# An antibody Fv against an SH2 domain

An arginine on a loop of the target, an SH2 domain-containing protein from ray-finned fish (Actinopteri), meets both chains of the starting antibody Fv. The structures and binding outcomes described here are all computed predictions, not measurements.

Target sequence: MAAALPVCYHGAMSRTECEDLLGKKNKDGAYLIRDSETIQGAMCLCVYKKRVVYTYRLLQTHNGQYTLTAGGVEETFFKNLEDLIRHYKRKNQGLAMHLRHSVKRKTVLPD

Starting design: VH: EVQLVESGGGLVQPGGSLRLSCAASEITSDFQLMRWVRQAPGKGLEWVSDILQSGNIYYADSVKGRFSISRDNSKNTMYLQMSDLRAEDTAVYYCARIGTLDGNIMEVWGQGTTVTVSS VL: DIQMTQSPASLSASVGDRVTISCQASQDVENDVNWYQHKPGRAPKLLIFDASNLVTGVPSRFSGSGSGTHFTLTISSLQPEDIATYYCLQRDSYSDTFGGGTKVEIK

Predicted structure:
């Protein structure tokens, strides 16, 4: 419980479910994190801007740090997802749109 | 590798109707946005319409009320129903699909289908 | 409606020349401009998205810059295969608008 994932983490949500949810919200800067469908253990940071959901692969290093994969984003390592999210809420950090509106998962009860 | 093939173009009289189709060669769940763009003879590119994975639909002002975009996910196909066609709708119509990966844009385009509106 | 005024309408340059194409938006569009290459008989091809981001696989001689109302596409060293018409596209929440295009030819 102490290392809980951010409220915007949706787990095994599919890419199409994510695109549906963010597209229906239709709000620039709406974002969430989901599991990657193609890379076991990886996640995706997804942010909406003007009809397009931008997807950034989010990897965890062997040291337990987090980073977004390249593709116009300067490689920066974060100790946890909260720090990563805080960083990308700032403008001009390399995302197509800075993070503005967390799309929260349904409340998950403790084990 | 995804390929897009447009069809349904042809010669039609003013006031007439045509239905364009854009079929993908394989499942395109990686692509969230389906788009029509046209080019009239001797003119530049013009955006026509988008349909999103969410179902949201957008049209250029020049075609609102006359064109209707739709999709059939079971056939992996997008459609453009054109009605009340005018001479200025004469163009090559391209379909495209847009997705993203690792912050990059992936676009796949068809080779176009020609619509000619002439009396 | 946002209008995109693209200049020049055409240009000729020698292989190796630096080519700059401009696009002016009728209102502030932030960085929401894409650049396309279009060759006759072929589909359009995205080169630059969101003003300055090079699409994977596009040669590094292509670059984009600008924000607000003025945008440029630069080809640092023109190659024969770059003969095409280039379009800017302004993205908006409800519609997109292409510029009029710039035809690039080799002298």
């Amino acid at each position: 419980m102490a290392a809980a994932l951010p409220v915007c983490y949706h787990g095994a949500m599919s890419r199409t479910e994510c695109e549906d949810l963010l597209g229906k919200k239709n709000k620039d800067g709406a974002y969430l994190i989901r599991d990657s469908e193609t890379i076991q253990g990886a996640m995706c940071l997804c942010v909406y801007k003007k009809r397009v959901v931008y997807t950034y692969r989010l990897l965890q290093t062997h040291n337990g740090q987090y980073t977004l994969t390249a593709g116009g984003v300067e490689e920066t390592f974060f100790k946890n997802l909260e720090d990563l999210i805080r960083h990308y809420k700032r403008k001009n950090q390399g995302l197509a749109m800075h993070l503005r509106h967390s799309v929260k998962r349904k409340t998950v009860l403790p084990d | 590798e995804v390929q897009l093939v447009e069809s349904g173009g042809g010669l039609v009289q003013p006031g007439g109707s045509l239905r364009l189709s854009c079929a993908a060669s394989e499942i395109t769940s990686d692509f969230q946005l389906m788009r029509w763009v046209r080019q009239a003879p001797g003119k530049g590119l013009e955006w026509v319409s988008d349909i999103l994975q969410s179902g949201n639909i957008y049209y250029a002002d020049s075609v609102k009320g006359r064109f209707s975009i739709s999709r059939d996910n079971s056939k992996n196909t997008m459609y453009l129903q054109m009605s009340d066609l005018r001479a200025e709708d004469t163009a090559v119509y391209y379909c495209a699909r847009i997705g993203t990966l690792d912050g990059n844009i992936m676009e796949v385009w068809g080779q176009g289908t020609t619509v000619t509106v002439s009396s | 409606d946002i209008q995109m005024t693209q200049s020049p309408a055409s240009l000729s340059a020698s292989v190796g020349d630096r080519v700059t194409i401009s696009c002016q938006a009728s209102q502030d569009v932030e960085n929401d401009v894409n650049w396309y290459q279009h060759k006759p008989g072929r589909a359009p091809k995205l080169l630059i998205f969101d003003a300055s981001n090079l699409v994977t696989g596009v040669p590094s001689r292509f670059s984009g810059s600008g924000s607000g109302t003025h945008f440029t596409l630069t080809i640092s060293s023109l190659q024969p295969e770059d003969i095409a018409t280039y379009y800017c596209l302004q993205r908006d929440s409800y519609s997109d608008t292409f510029g009029g295009g710039t035809k690039v030819e080799i002298k």

Numbering is sequential along each chain. Antibody residues are marked heavy or light; unmarked ones, such as that arginine, Arg51, belong to the target. Each variant is built on, and compared with, the best design so far.

## The helix and the basic loop

With glutamine in place of heavy Arg35 and threonine in place of heavy Ser54, is the complex more or less stable?

Prediction: Less stable. Heavy Gln35 removes a positive charge near Arg51, and heavy Thr54 adds Lys24 to its contacts with helix residues Asp20 and Gly23. However, heavy Asn56 loses its hydrogen bond to the Gly23 backbone, and light Arg91 now sits near the like-charged Arg51, which may offset any relief.

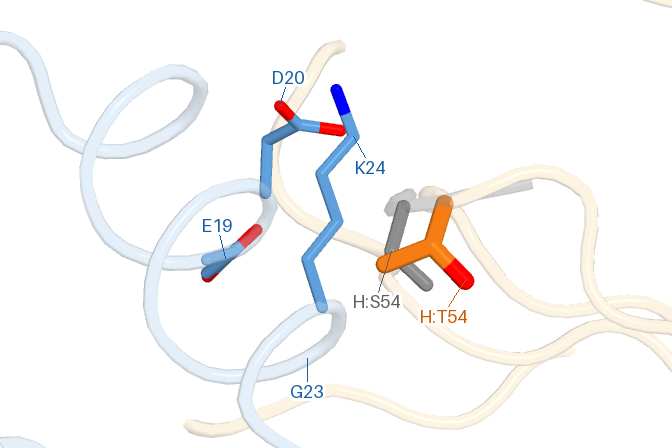
Threonine in place of heavy Ser54 near Asp20, Gly23 and Lys24, with the old side chain gray, the new one orange and target residues blue. Only one of the repeated predictions is pictured each time, with dashes for its possible hydrogen bonds; some don't hold up in repeat predictions, and the text doesn't count them.

In which direction do lysine in place of light Tyr94 and tyrosine in place of light Asp96 push binding?

Prediction: Upward. In CDR-L3, light Tyr94 only grazes the target, whereas light Lys94 hydrogen-bonds to Arg51 through its backbone. Light Tyr96 trades a salt bridge for packing against that arginine, whose flat, charged tip plausibly suits an aromatic ring. Light Glu30 and light Asp92 also gain salt bridges to Lys50. Both swaps are carried forward.

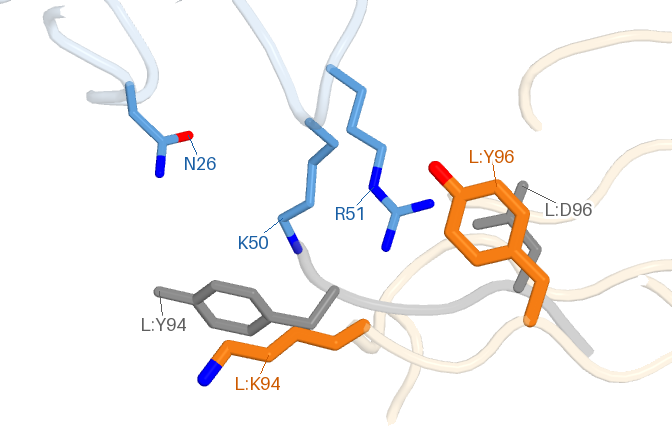
Tyrosine in place of light Asp96 and lysine in place of light Tyr94, beside Lys50 and Arg51.

Are leucine in place of heavy Tyr58 and lysine in place of light Arg91 together affinity-enhancing, affinity-reducing or affinity-neutral?

Prediction: Strongly affinity-reducing. Heavy Leu58 still lies against Arg51, but without a ring. Light Arg91 hydrogen-bonds to Tyr54 and the Lys50 backbone, while lysine hardly reaches either, suggesting that charge alone cannot replace arginine's branched set of donors.

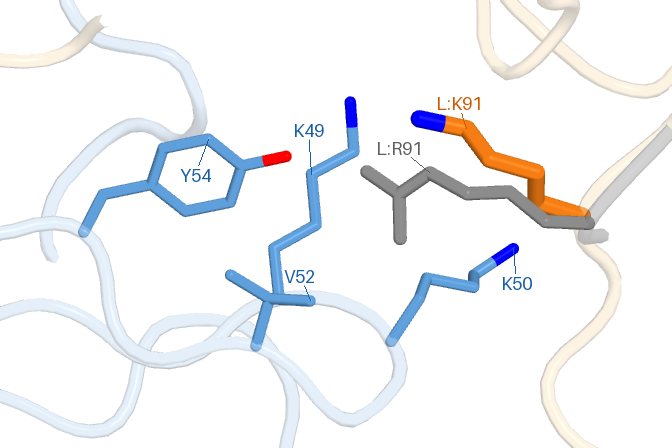
Lysine in place of light Arg91, near Lys50 and Tyr54.

Do arginine in place of heavy Ile105 and asparagine in place of light Asp32 give a stronger binder, a weaker binder or no change?

Prediction: Essentially no change. Heavy Arg105 gives up most of isoleucine's contact with Tyr54. Light Asn32 replaces salt bridges to Lys49 and Lys50 with a hydrogen bond and packing, respectively. A new salt bridge from light Asp50 to Lys49 may compensate. Neither swap is kept.

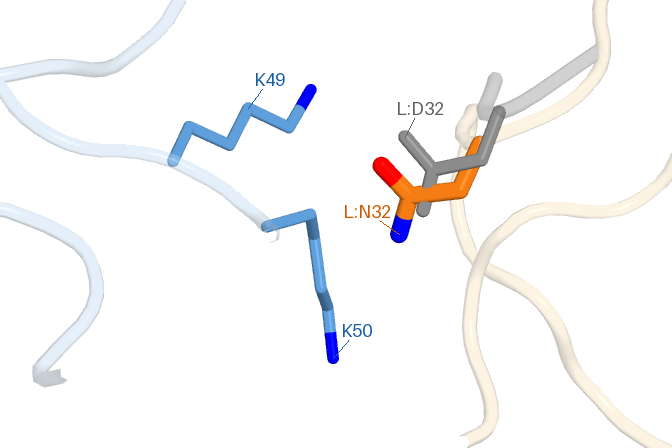
Asparagine in place of light Asp32, beside Lys49 and Lys50.

## The strand edge and the heavy-chain loops

Is the variant with serine in place of heavy Asp102 and isoleucine in place of heavy Gly103 an improvement or a regression in binding?

Prediction: A regression. Both original CDR-H3 residues pair backbone to backbone with Thr55 on a target strand, and the aspartate forms a salt bridge with Arg57. These bonds disappear, and heavy Ile103's new contact with Tyr56 apparently cannot make up for them.

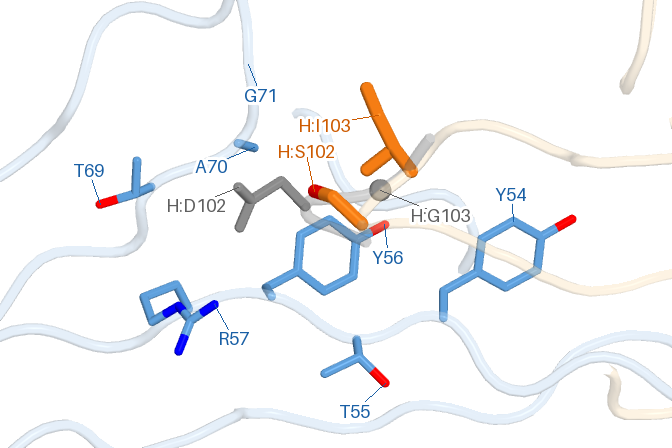
Serine in place of heavy Asp102 and isoleucine in place of heavy Gly103, near Thr55, Tyr56 and Arg57.

If aspartate goes in place of heavy Ser54 and threonine in place of heavy Gly103, is the complex more or less stable?

Prediction: Much less stable. Heavy Asp54 gains a hydrogen bond to the Lys24 backbone but loses contact with Asp20, perhaps repelled by its charge. Heavy Thr103 rests against Tyr56 and Ala70, without glycine's backbone bond to Thr55. Either swap could be responsible.

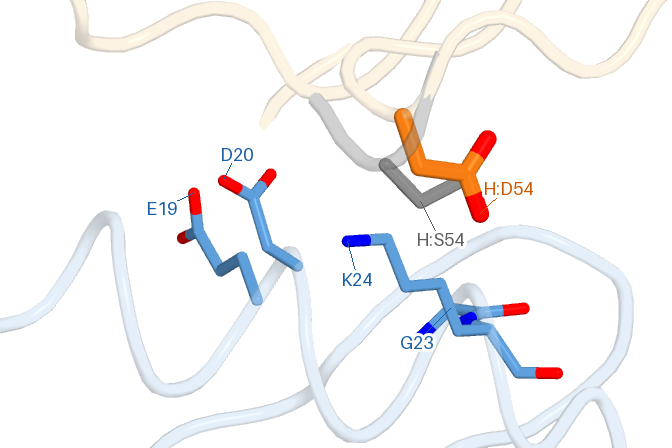
Aspartate in place of heavy Ser54, near Asp20, Gly23 and Lys24.

Which way does binding move with tyrosine in place of heavy Ser29 and asparagine in place of heavy Tyr58?

Prediction: Sharply downward. Heavy Tyr29 gains a backbone hydrogen bond to Arg15, where serine only brushes the helix. Heavy Asn58 still touches Arg51, while light Glu30 and light Asp92 lose their salt bridges to Lys50. The missing ring at heavy 58 is again a suspect, though it is never changed alone.

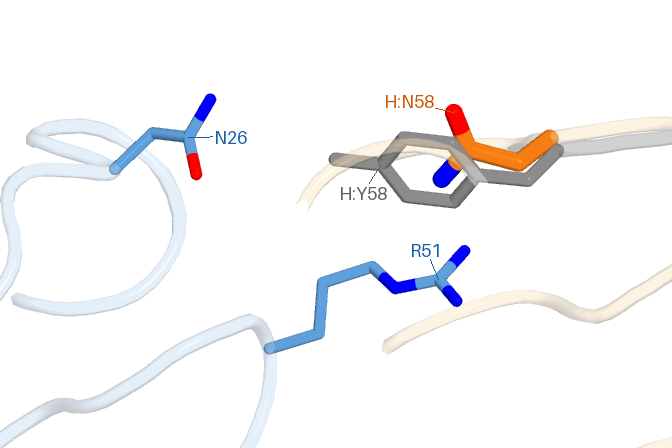
Asparagine in place of heavy Tyr58, beside Asn26 and Arg51.

How would you categorise the effect on affinity of asparagine in place of heavy Thr100 with tryptophan in place of heavy Ile105?

Prediction: Affinity-enhancing. Heavy Asn100 stays against Tyr54 and hydrogen-bonds to the Thr55 backbone, replacing threonine's bonds to Arg15 and Val53. Heavy Trp105 covers Val52 as well as Tyr54, and its broad ring plausibly buries more of this hydrophobic patch. Heavy Leu101 also settles against Arg15. Both swaps are carried forward.

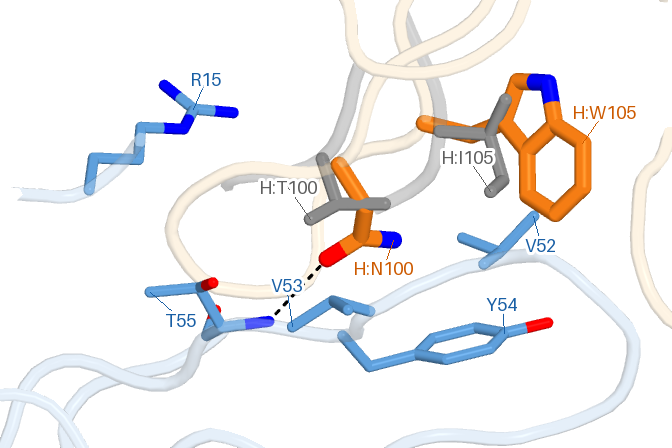
Asparagine in place of heavy Thr100 and tryptophan in place of heavy Ile105, along Val52, Tyr54 and Thr55.

Stronger binder, weaker binder or no change: where does serine in place of heavy Asn100, with serine in place of light Val55, belong?

Prediction: Weaker binder. Heavy Ser100 keeps the bond to Thr55 and adds a backbone bond to Arg15, but no longer leans on Tyr54, and heavy Leu101 leaves Arg15. Light 55 has no stable target contact either way, so lost heavy-chain packing is the likelier cause.

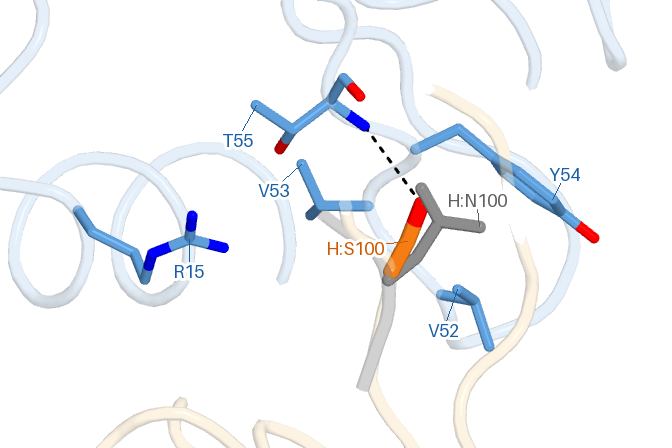
Serine in place of heavy Asn100, near Arg15, Tyr54 and Thr55.

## The flanks of the site

Do glutamate in place of heavy Ser54 and alanine in place of light Asp50 bring an improvement or a regression in binding?

Prediction: A large regression. Heavy Glu54 keeps contact with Gly23 but loses Asp20 and Lys24, consistent with a spot that suits a small, neutral residue. Light Ala50 touches Ala96 but cannot make aspartate's hydrogen bond to Tyr54. Heavy Asp102 also loses its backbone pairing with Thr55.

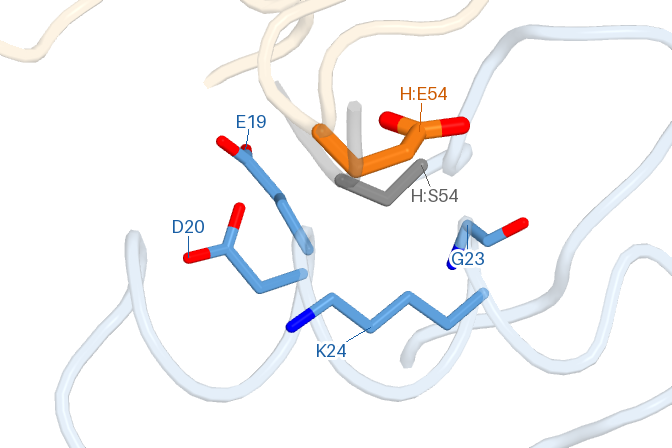
Glutamate in place of heavy Ser54, near Asp20, Gly23 and Lys24.

Would glutamate in place of heavy Ser29 and glycine in place of light Asp32 leave the complex more or less stable?

Prediction: Less stable. Heavy Glu29 bonds to Arg15 through its backbone, without forming a salt bridge. Light Gly32 loses the salt bridge to Lys49 and makes no lasting contact. Since the earlier asparagine variant holds level, light 32 may need a polar side chain more than a charge.

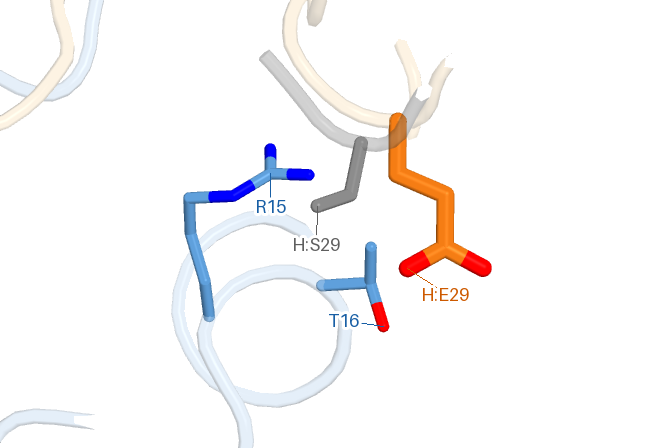
Glutamate in place of heavy Ser29, beside Arg15 and Thr16.

## CDR-H3 along the strand

In which direction do serine in place of heavy Leu33 and glycine in place of heavy Asp102 move binding?

Prediction: Downward. Heavy Ser33 gives up only a glancing contact with Arg51 and Val52, though nearby heavy Asp50 loses its salt bridge to Arg51. Heavy Gly102 keeps the backbone pairing with Thr55 but has no side chain for Arg57, suggesting that the pairing alone is not enough.

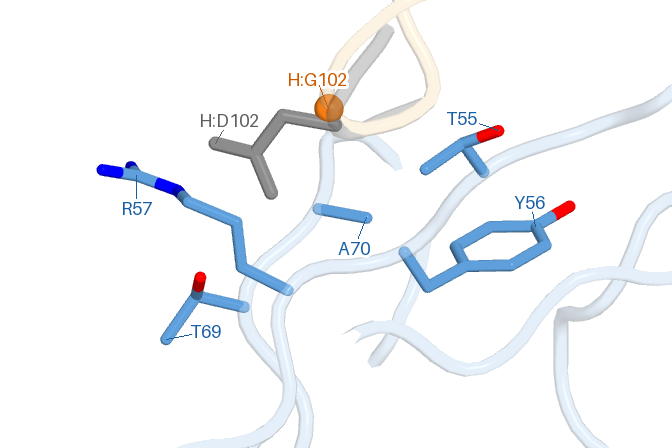
Glycine in place of heavy Asp102, near Thr55 and Arg57.

Is tyrosine in place of heavy Asp102, with asparagine in place of heavy Gly103, affinity-enhancing, affinity-reducing or affinity-neutral?

Prediction: Roughly affinity-neutral. Heavy Tyr102 keeps its backbone bond to Thr55 and spreads across Cys44, Thr55, Tyr56 and Arg57, which may repay the lost salt bridge. Heavy Asn103 exchanges glycine's bond to Thr55 for one to the Gly71 backbone. The pair is tolerated but not kept.

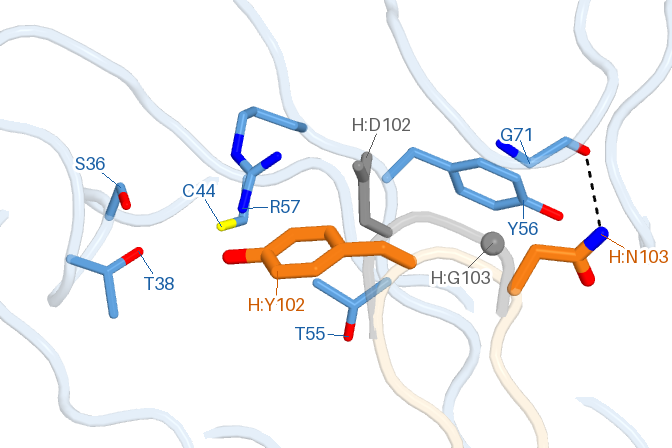
Tyrosine in place of heavy Asp102 and asparagine in place of heavy Gly103, near Cys44, Thr55, Arg57 and Gly71.

With tyrosine in place of heavy Trp105 and aspartate in place of light Asn31, is the binder stronger, weaker or unchanged?

Prediction: Weaker. Heavy Tyr105 still meets Val52 and Tyr54, and light Asp31 turns a hydrogen bond to Lys49 into a salt bridge. The smaller ring, or heavy Leu101's departure from Arg15, may matter, but the contacts offer no clear explanation.

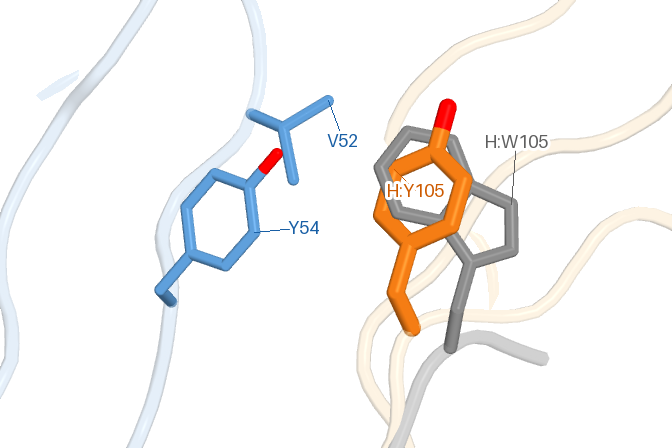
Tyrosine in place of heavy Trp105, against Val52 and Tyr54.

## Around Arg51 and Tyr54

For binding, is serine in place of heavy Asp50, with alanine in place of light Asp50, an improvement or a regression?

Prediction: A regression. The heavy swap removes a salt bridge to Arg51, and the light swap trades a hydrogen bond to Tyr54 for contact with Ala96. The antibody shifts on the target and heavy Ser54 leaves the helix, suggesting that one or both aspartates help hold it in position.

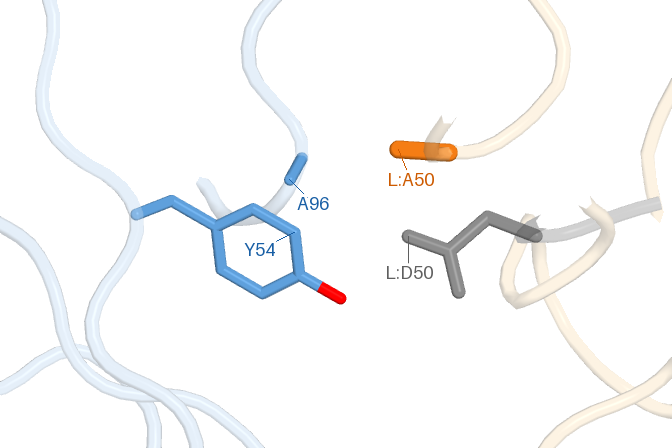
Alanine in place of light Asp50, near Tyr54 and Ala96.

Does the complex become more or less stable with aspartate in place of heavy Tyr58 and proline in place of heavy Asp102?

Prediction: Far less stable. Heavy Asp58 gains a salt bridge to Arg51 but gives up the ring. Heavy Pro102 touches Thr55, yet lacks a backbone amide hydrogen, and both the strand pairing and the Arg57 salt bridge are lost. The added charge pair apparently falls well short of compensating.

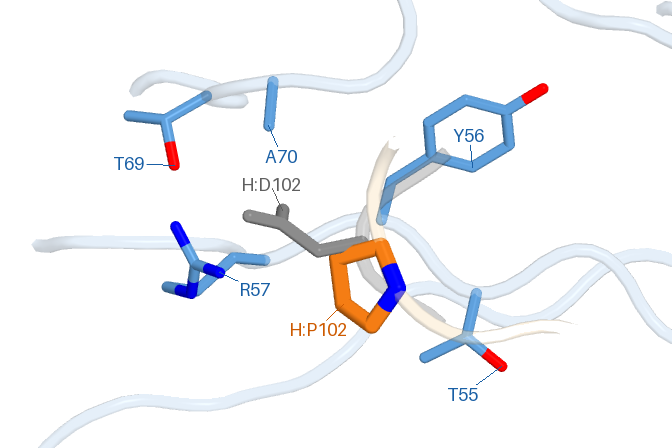
Proline in place of heavy Asp102, near Thr55 and Arg57.

Where do leucine in place of heavy Asp50 and tyrosine in place of heavy Leu52 push binding?

Prediction: Steeply downward. Heavy Leu50 makes no stable target contact, so the salt bridge to Arg51 is gone. Heavy Tyr52 meets Arg51 as leucine does, but its bulk may disturb the fit: heavy Ser54 loses Asp20 and Lys24, and heavy Asp30 loses its salt bridge to Arg15.

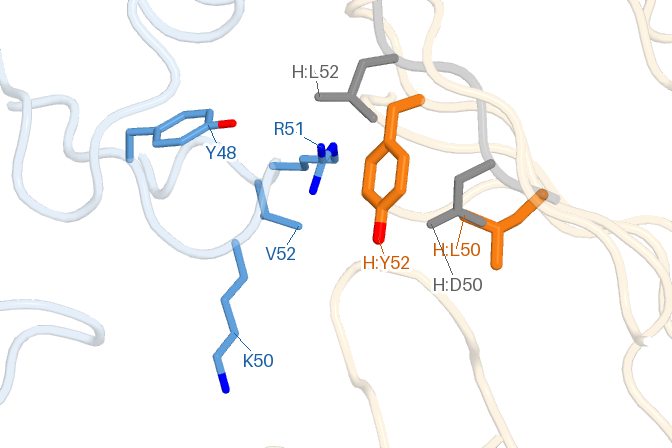
Tyrosine in place of heavy Leu52 and leucine in place of heavy Asp50, near Lys50 and Arg51.

## What this target wants

The best design overall has lysine in place of light Tyr94, tyrosine in place of light Asp96, asparagine in place of heavy Thr100 and tryptophan in place of heavy Ile105. It is predicted to bind far better than the start, with a confidently modelled interface.

Final design: VH: EVQLVESGGGLVQPGGSLRLSCAASEITSDFQLMRWVRQAPGKGLEWVSDILQSGNIYYADSVKGRFSISRDNSKNTMYLQMSDLRAEDTAVYYCARIGNLDGNWMEVWGQGTTVTVSS VL: DIQMTQSPASLSASVGDRVTISCQASQDVENDVNWYQHKPGRAPKLLIFDASNLVTGVPSRFSGSGSGTHFTLTISSLQPEDIATYYCLQRDSKSYTFGGGTKVEIK

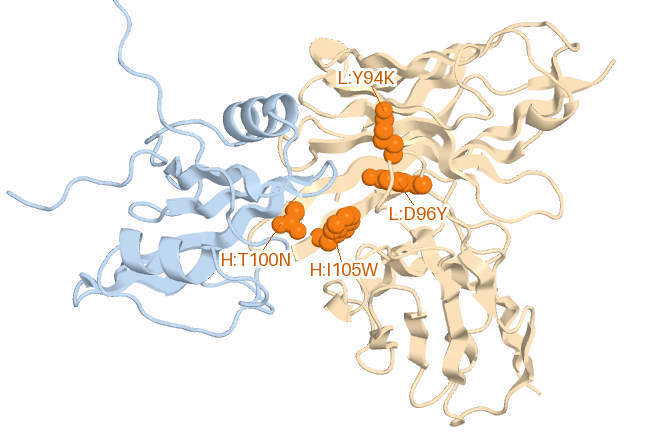
The whole final complex, with the target pale blue, the binder pale orange and side chains that differ from the start as orange spheres.

Because swaps come in pairs, each position's role is an inference. Around Arg51, the predictions favor an acid at heavy 50, leucine at heavy 52, and tyrosines at heavy 58 and light 96. At Val52 and Tyr54, they favor tryptophan at heavy 105 and asparagine at heavy 100, with light Arg91 and light Asp50 hydrogen-bonding to Tyr54.

Along the strand, they favor CDR-H3 backbone pairing with Thr55 and a heavy 102 side chain that reaches Arg57: aspartate beside heavy Gly103, or tyrosine beside heavy Asn103. Polar or acidic residues at light 32 and light 92 suit Lys49 and Lys50, while heavy Asp30 pairs with Arg15 and a small serine at heavy 54 fits the helix.

The predictions argue against larger or acidic residues at heavy 54, removing the ring at heavy 58, dropping either chain's Asp50, and putting serine, glycine or proline at heavy 102. They also warn against judging a swap by a new salt bridge alone, since the packing and backbone bonds lost with it may be worth more.